# Side-chain swaps in a minibinder against an Escallonia pectinesterase inhibitor domain

The target was a pectinesterase inhibitor domain-containing protein from the plant Escallonia, and the sequence used may represent just one domain of it. The site was a mostly helical surface where acidic and small polar side chains lay alongside a few hydrophobic ones.

Target sequence: MAFGNYKSFSLVFLAVAALAFASNDAEAQVNPFCNTATDKALCTSMVNEAKTQKEATVNAISFTLEKAKLMKPMVDGLMGTLPKILSLVSKDSLVQTCNDNYESTVDDLAGAIEDINTGDKFNSVPTKLSAVGLTDCADSLKDFNVVSPLGKLNDEINNYASSCLAVARQITSACKHGYEDFVSCGCFDWPSISVASEP

Starting minibinder, 74 residues: NEEEREAAIRLLVRRLMKIRRALEAVAKSRGHGSPRQRRKLFYQLKRVLRIVRRLTPEEQRKFRRDYREARAKQ

In the starting model, the binder's first helix met the target through E4, A7, A8, L11, R14, R15 and K18, and its second through K40, Q44, R47, V48, I51 and R54. In the loop between them, binder R30 rested against target F122.

All structures and effects on binding here were computed rather than measured, so they are at best reasonable guesses. Each variant was made from the best design so far and compared with it.

## E4→G, L12→H and K40→Y

Together, E4→G, L12→H and K40→Y were predicted to weaken binding greatly. Binder E4 had lain against target L86, S90 and F144 while hydrogen bonding to S87 and S90. Binder K40 had formed a salt bridge with target D107, whereas L12 had only grazed target S93.

The variant could not be placed on the target with confidence, so its contacts were unknown. Glycine has no side chain to replace the glutamate's hydrogen bonds, and tyrosine lacks lysine's charge. Either loss could have mattered, but no single swap could be blamed.

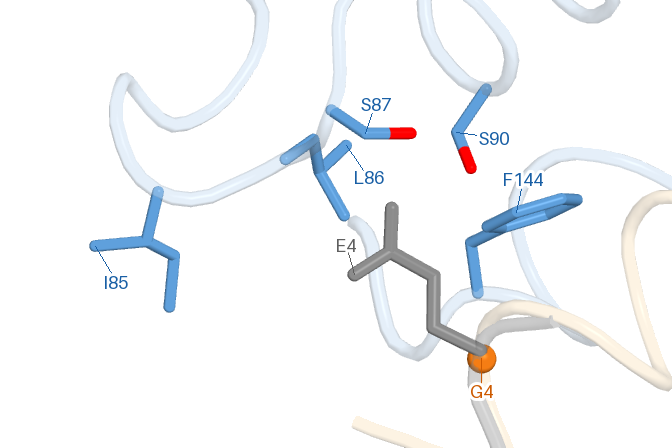
E4→G, overlaid on the earlier pose near target L86, S87, S90 and F144, with the old side chain in gray, the new residue in orange and target residues in blue. In every panel, a dashed line is a polar contact in that particular model; the discussion ignores those that don't recur across predictions.

## E6→R, R14→K and R47→K

The variant carrying E6→R, R14→K and R47→K ranked far worse than the starting design. Binder position 6 made no lasting contact with either side chain. At position 14, lysine kept the salt bridge to target D143 but lost the hydrogen bond to S140. At position 47, it still leaned on target Q96 and paired with D100, and a backbone hydrogen bond to Q96 appeared.

These modest differences did not readily explain so large a drop, and the starting design was retained.

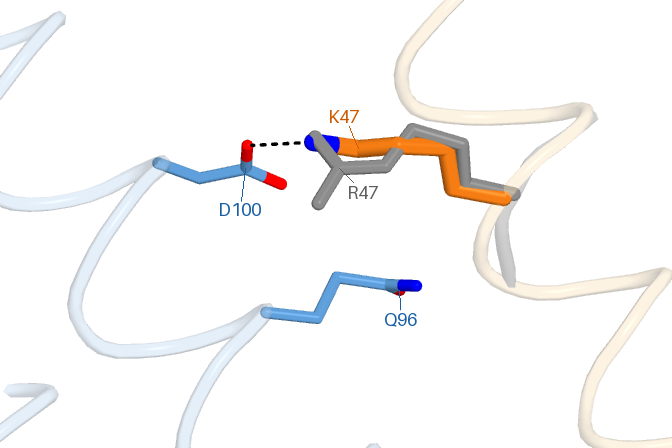
R47→K beside target Q96 and D100, with the old binder superimposed on the new pose.

## K40→R

The single swap K40→R, in the second helix, was predicted to strengthen binding greatly. Lysine had reached only target D107. Arginine preserved that salt bridge, settled against target E103, S104 and D107, and hydrogen bonded to S104. Its broad, flat guanidinium group can donate hydrogen bonds in several directions, which probably suited this cluster of acids and a hydroxyl.

Nearby, binder R36 gained salt bridges to target D107 and E114, and binder Q44 gained a hydrogen bond to the backbone of target D100. Binder R15 lost its hydrogen bond to target Q96. This variant became the best design so far, and R40 was carried forward.

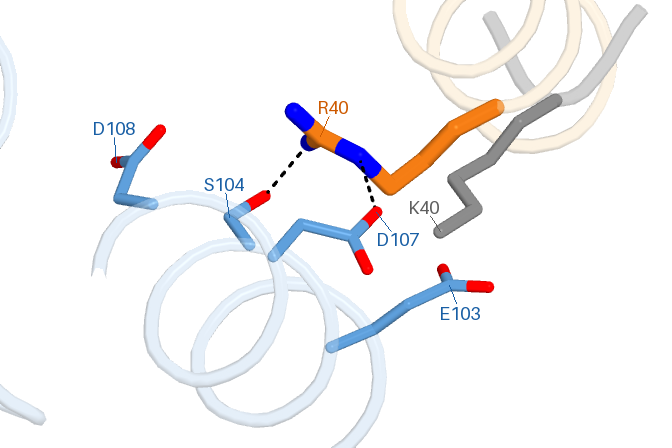
K40→R with target E103, S104, D107 and D108.

## R15→Q

In the first helix, R15→Q was computed to be highly unfavorable. The arginine had rested on target T97 and formed a salt bridge with D100. No reliable pose emerged for the variant. Glutamine can still hydrogen bond, but it is shorter and neutral, so losing the charge pair with D100 was a plausible cause.

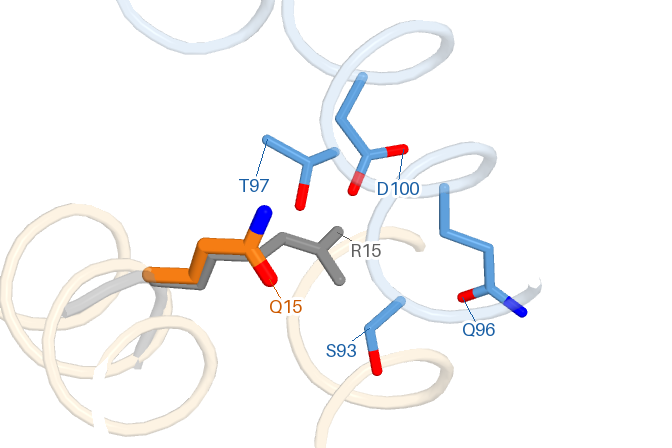
R15→Q, overlaid on the earlier pose near target S93, Q96, T97 and D100.

## E4→L, R14→V and H32→I

With E4→L, R14→V and H32→I, predicted binding was sharply reduced. Binder E4 had hydrogen bonded to target S87 and S90, and binder R14 had engaged target S140 and D143. H32, in the binder's loop, had no consistent partner.

The variant's placement was uncertain. Leucine might preserve some packing near target L86 and F144, but neither its side chain nor valine's can hydrogen bond. The loss of polar contacts was a likely explanation, though the share of each swap was unknown.

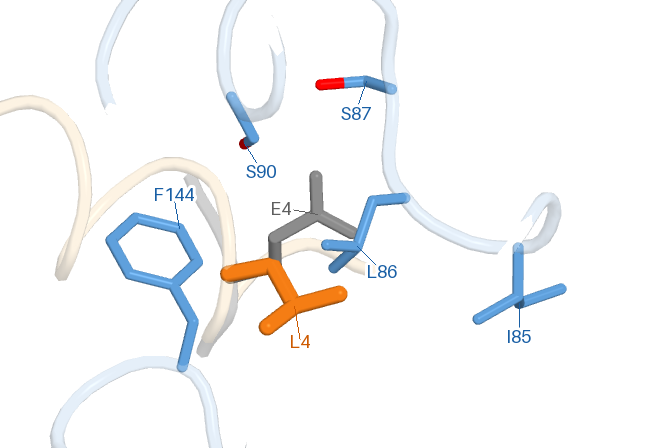
E4→L, superimposed on the earlier pose beside target L86, S87, S90 and F144.

## H32→G, Q44→E and F63→Y

Combining H32→G, Q44→E and F63→Y was predicted to be very damaging. Neither binder H32 nor F63, in the third helix, had been in steady touch with the target. Binder Q44 had sat against target D100, hydrogen bonding to its backbone and to E103 and S104.

No trustworthy pose was found. Glutamate has nearly the shape of glutamine, but it would replace a hydrogen bond donor with a negative charge among the target's acids. That made Q44→E the natural suspect, although it was not tested alone.

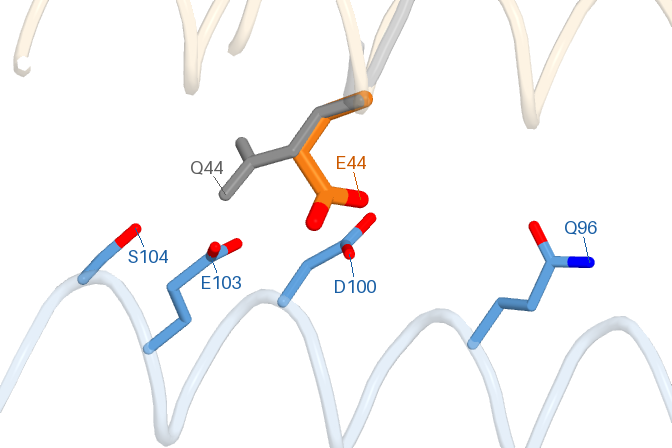
Q44→E, placed on the earlier pose with target Q96, D100, E103 and S104.

## Q44→N

On its own, Q44→N ranked far worse than the best design so far. Asparagine still touched target D100, but the hydrogen bonds to that residue's backbone and to E103 and S104 were gone. Elsewhere, binder R40 lost its hydrogen bond to target S104, binder R36 its salt bridge to target E114, and binder K18 its packing against target D136.

Asparagine carries the same amide as glutamine on a chain one carbon shorter. The position therefore seemed to need sufficient reach as well as suitable chemistry.

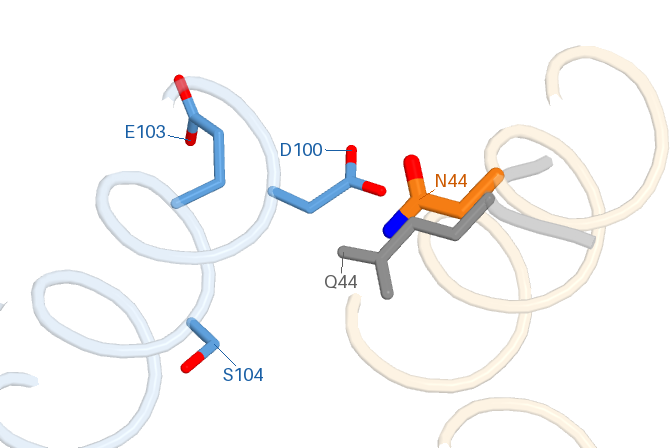
Q44→N with target D100, E103 and S104.

## R15→S

Predicted binding was greatly reduced by R15→S. Serine is small and uncharged, so it could hardly reproduce arginine's contact with target T97 or its salt bridge to D100. The modelled complex was too uncertain to confirm this. Taken with the glutamine result, the outcome suggested that polarity alone was not enough at binder position 15.

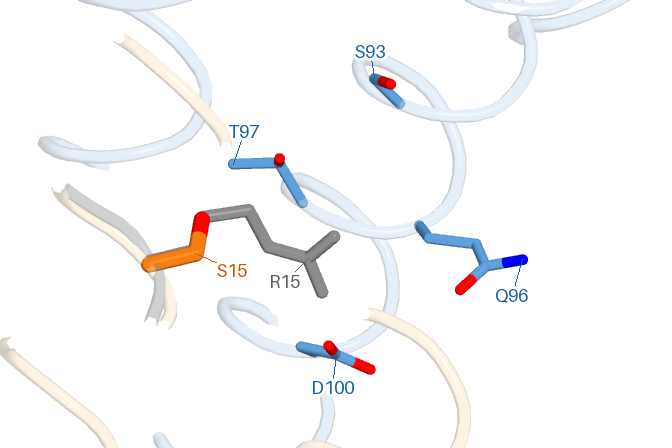
R15→S, overlaid on the earlier pose beside target S93, Q96, T97 and D100.

## R36→A

The swap R36→A, in the second helix, was computed to be strongly unfavorable. Arginine had bridged target D107 and E114, whereas alanine made no stable contact. Binder R15 regained its hydrogen bond to target Q96, which evidently did not compensate. Although R36 had not been part of the starting interface, its charge pairs appeared to matter once R40 was present.

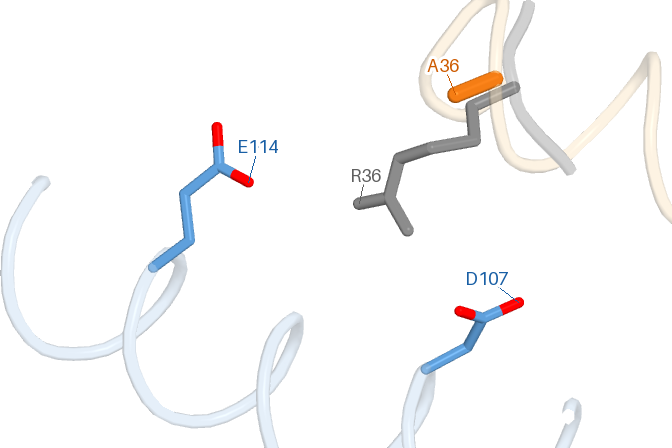
R36→A with target D107 and E114.

## K18→E

Reversing a charge in the first helix with K18→E was predicted to weaken binding severely. The lysine had lain against target D136 and formed a salt bridge with it. The variant had no dependable pose, but in the old arrangement glutamate would face another carboxylate, probably turning attraction into repulsion.

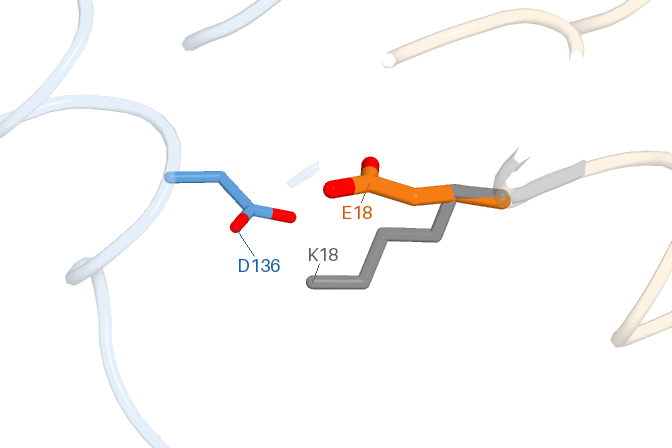
K18→E, superimposed on the earlier pose next to target D136.

## E4→R

The opposite charge reversal, E4→R, ranked far worse than the best design so far. Glutamate had fitted against target L86 and F144, hydrogen bonding to S87, S90 and the backbone of S87. Where the variant would sit remained unclear.

Arginine is bulkier and donates hydrogen bonds where glutamate accepts them. A need for an acceptor here would also fit the glycine and leucine variants, although those included other swaps. Even on an acidic target, the immediate neighbors of a position may count for more than overall charge.

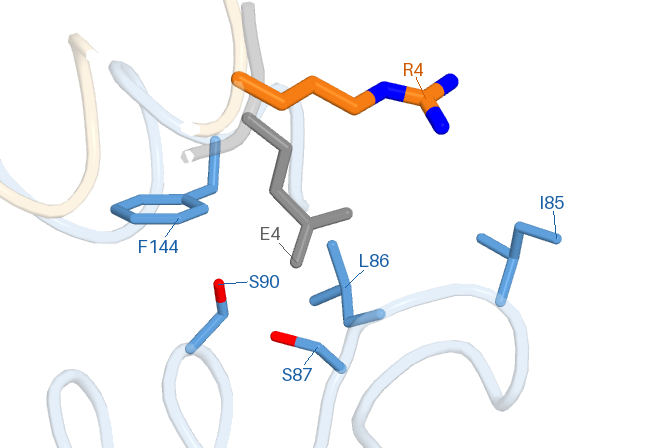
E4→R, placed on the earlier pose near target L86, S87, S90 and F144.

## R40→Y

R40→Y was predicted to be highly damaging. Arginine had packed along target E103, S104 and D107, with a hydrogen bond to S104 and a salt bridge to D107. The tyrosine variant could not be positioned reliably. Tyrosine is also large and flat but has no positive charge, so comparison with lysine and arginine suggested that this position benefited from charge and a broad hydrogen bonding group together.

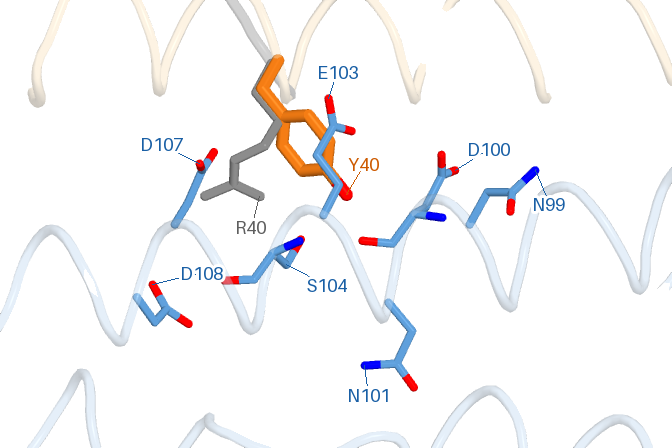
R40→Y, overlaid on the earlier pose among target D100, E103, S104, D107 and D108.

## Y43→R

With Y43→R, predicted binding was improved. The tyrosine, one helical turn from binder R40, had made no persistent contact, while arginine formed a salt bridge with target E103. A long, positive side chain apparently let an unused position reach the acidic surface. The variant became the best design so far, carrying both R40 and R43.

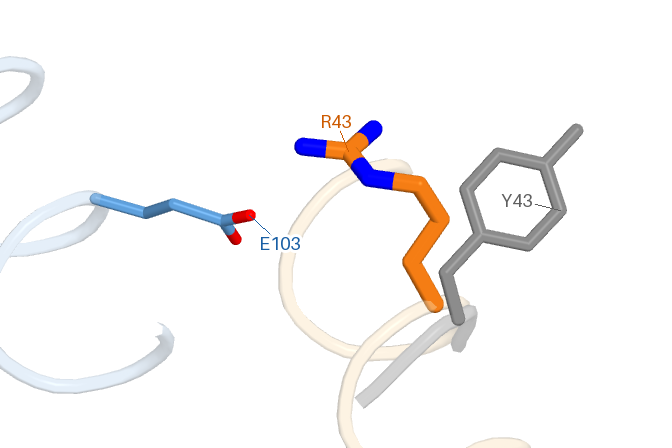
Y43→R with target E103.

## R30→G, G33→N and R47→K

The combination of R30→G, G33→N and R47→K was computed to be favorable. By this stage binder R30 had no steady contact, and the glycine replacing it just brushed target F122. Binder G33 had also lacked a partner, but asparagine there hydrogen bonded to target D115, K128 and the backbone of G111. An amide both donates and accepts hydrogen bonds, which suits such a mixed patch.

At binder position 47, lysine kept the salt bridge to target D100 but gave up arginine's pairing with E103 and packing against Q96. Meanwhile, binder H32 came to rest on target T118, and binder R54 on target V89.

The new loop contacts offered a plausible explanation, but no variant isolated N33. R47→K had now appeared in both a worse and a better combination, leaving its own effect unresolved. All three swaps were carried forward.

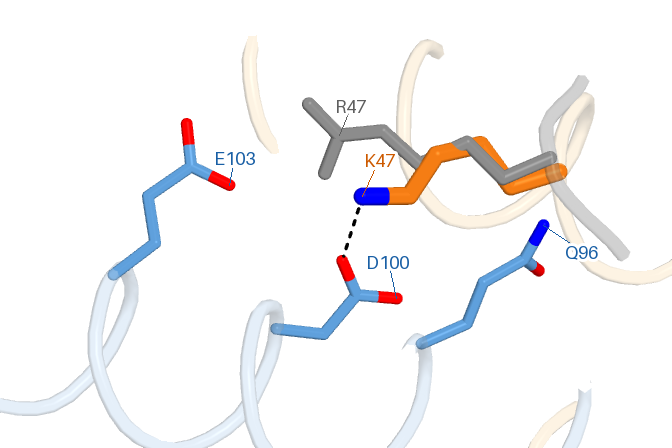
R47→K with target Q96, D100 and E103.

## G30→Y

After G30→Y in the binder's loop, predicted binding was essentially unchanged. Tyrosine packed against target F122, which glycine had only skimmed. The added aromatic contact brought no clear benefit, for reasons the contacts did not reveal, and G30 was kept.

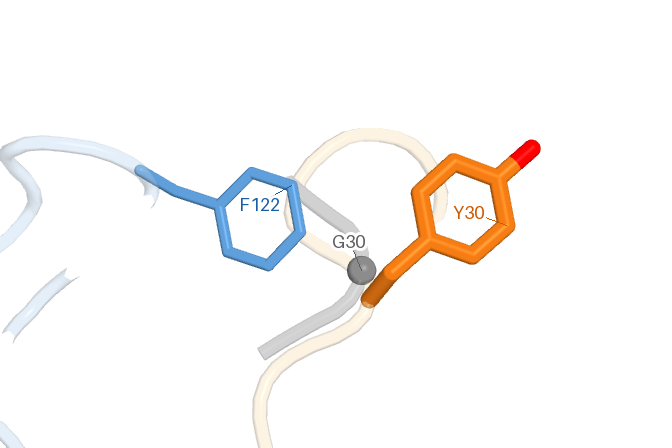
G30→Y with target F122.

## H32→S

The loop swap H32→S was predicted to be tolerated, ranking about level with the best design so far. Histidine had leaned on target T118, whereas the smaller serine scarcely reached it. That packing therefore seemed to contribute little. The swap was not adopted.

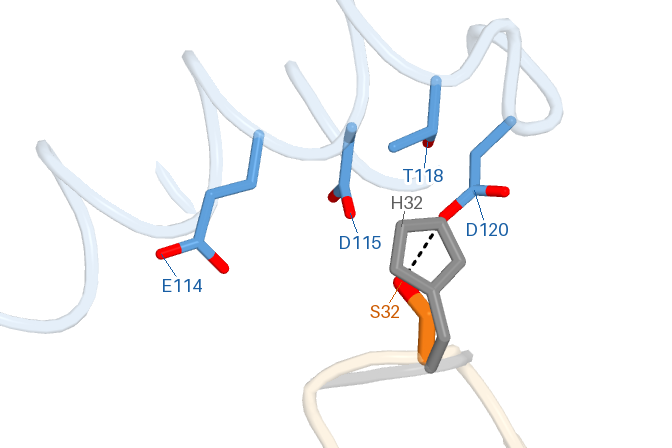
H32→S with target E114, D115, T118 and D120.

## The final design

The best design overall carried R30→G, G33→N, K40→R, Y43→R and R47→K. It ranked far better than the starting design, and its interface was predicted with confidence.

Final sequence: NEEEREAAIRLLVRRLMKIRRALEAVAKSGGHNSPRQRRRLFRQLKKVLRIVRRLTPEEQRKFRRDYREARAKQ

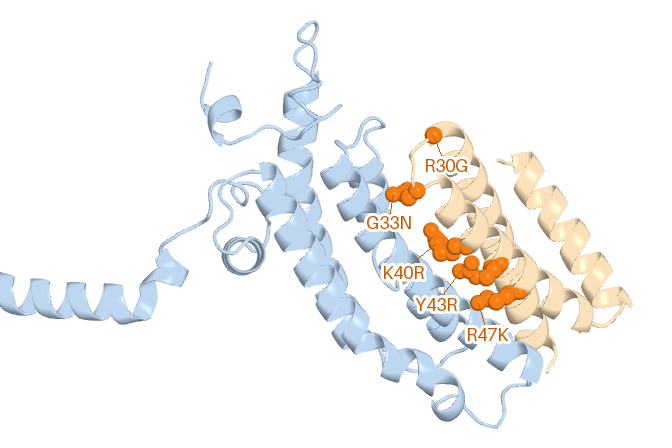
The whole final complex, with the target in pale blue, the binder in pale orange and side chains that differ from the start as orange spheres.

## What this target wants from a binder

The predictions favored long, positive side chains along the binder's second helix, facing the target's row of acids. In the final model, binder R36 paired with target D107 and E114, R40 with D107 and D108, and R43 with E103. Single swaps supported arginine at each position, and at 40 it ranked far above even lysine. Binder position 44 favored glutamine, whose amide reached target S104 and the backbone of D100.

On the binder's first helix, the predictions favored glutamate at 4 beside target S87 and S90, arginine at 15 against target D100, and lysine at 18 against target D136. Binder N33 added hydrogen bonds from the loop, R14, K47 and R54 made further salt bridges, and A7, L11 and I51 supplied packing, though none of these was tested alone. The single swaps at loop positions 30 and 32 made little difference.

The changes to avoid, as computed, were removing the positive charge at binder position 15, 36 or 40, reversing the charge at 4 or 18, and shortening the amide side chain at 44. Overall, the predictions favored side chains whose charge, reach and hydrogen bonding matched the target residues directly opposite them.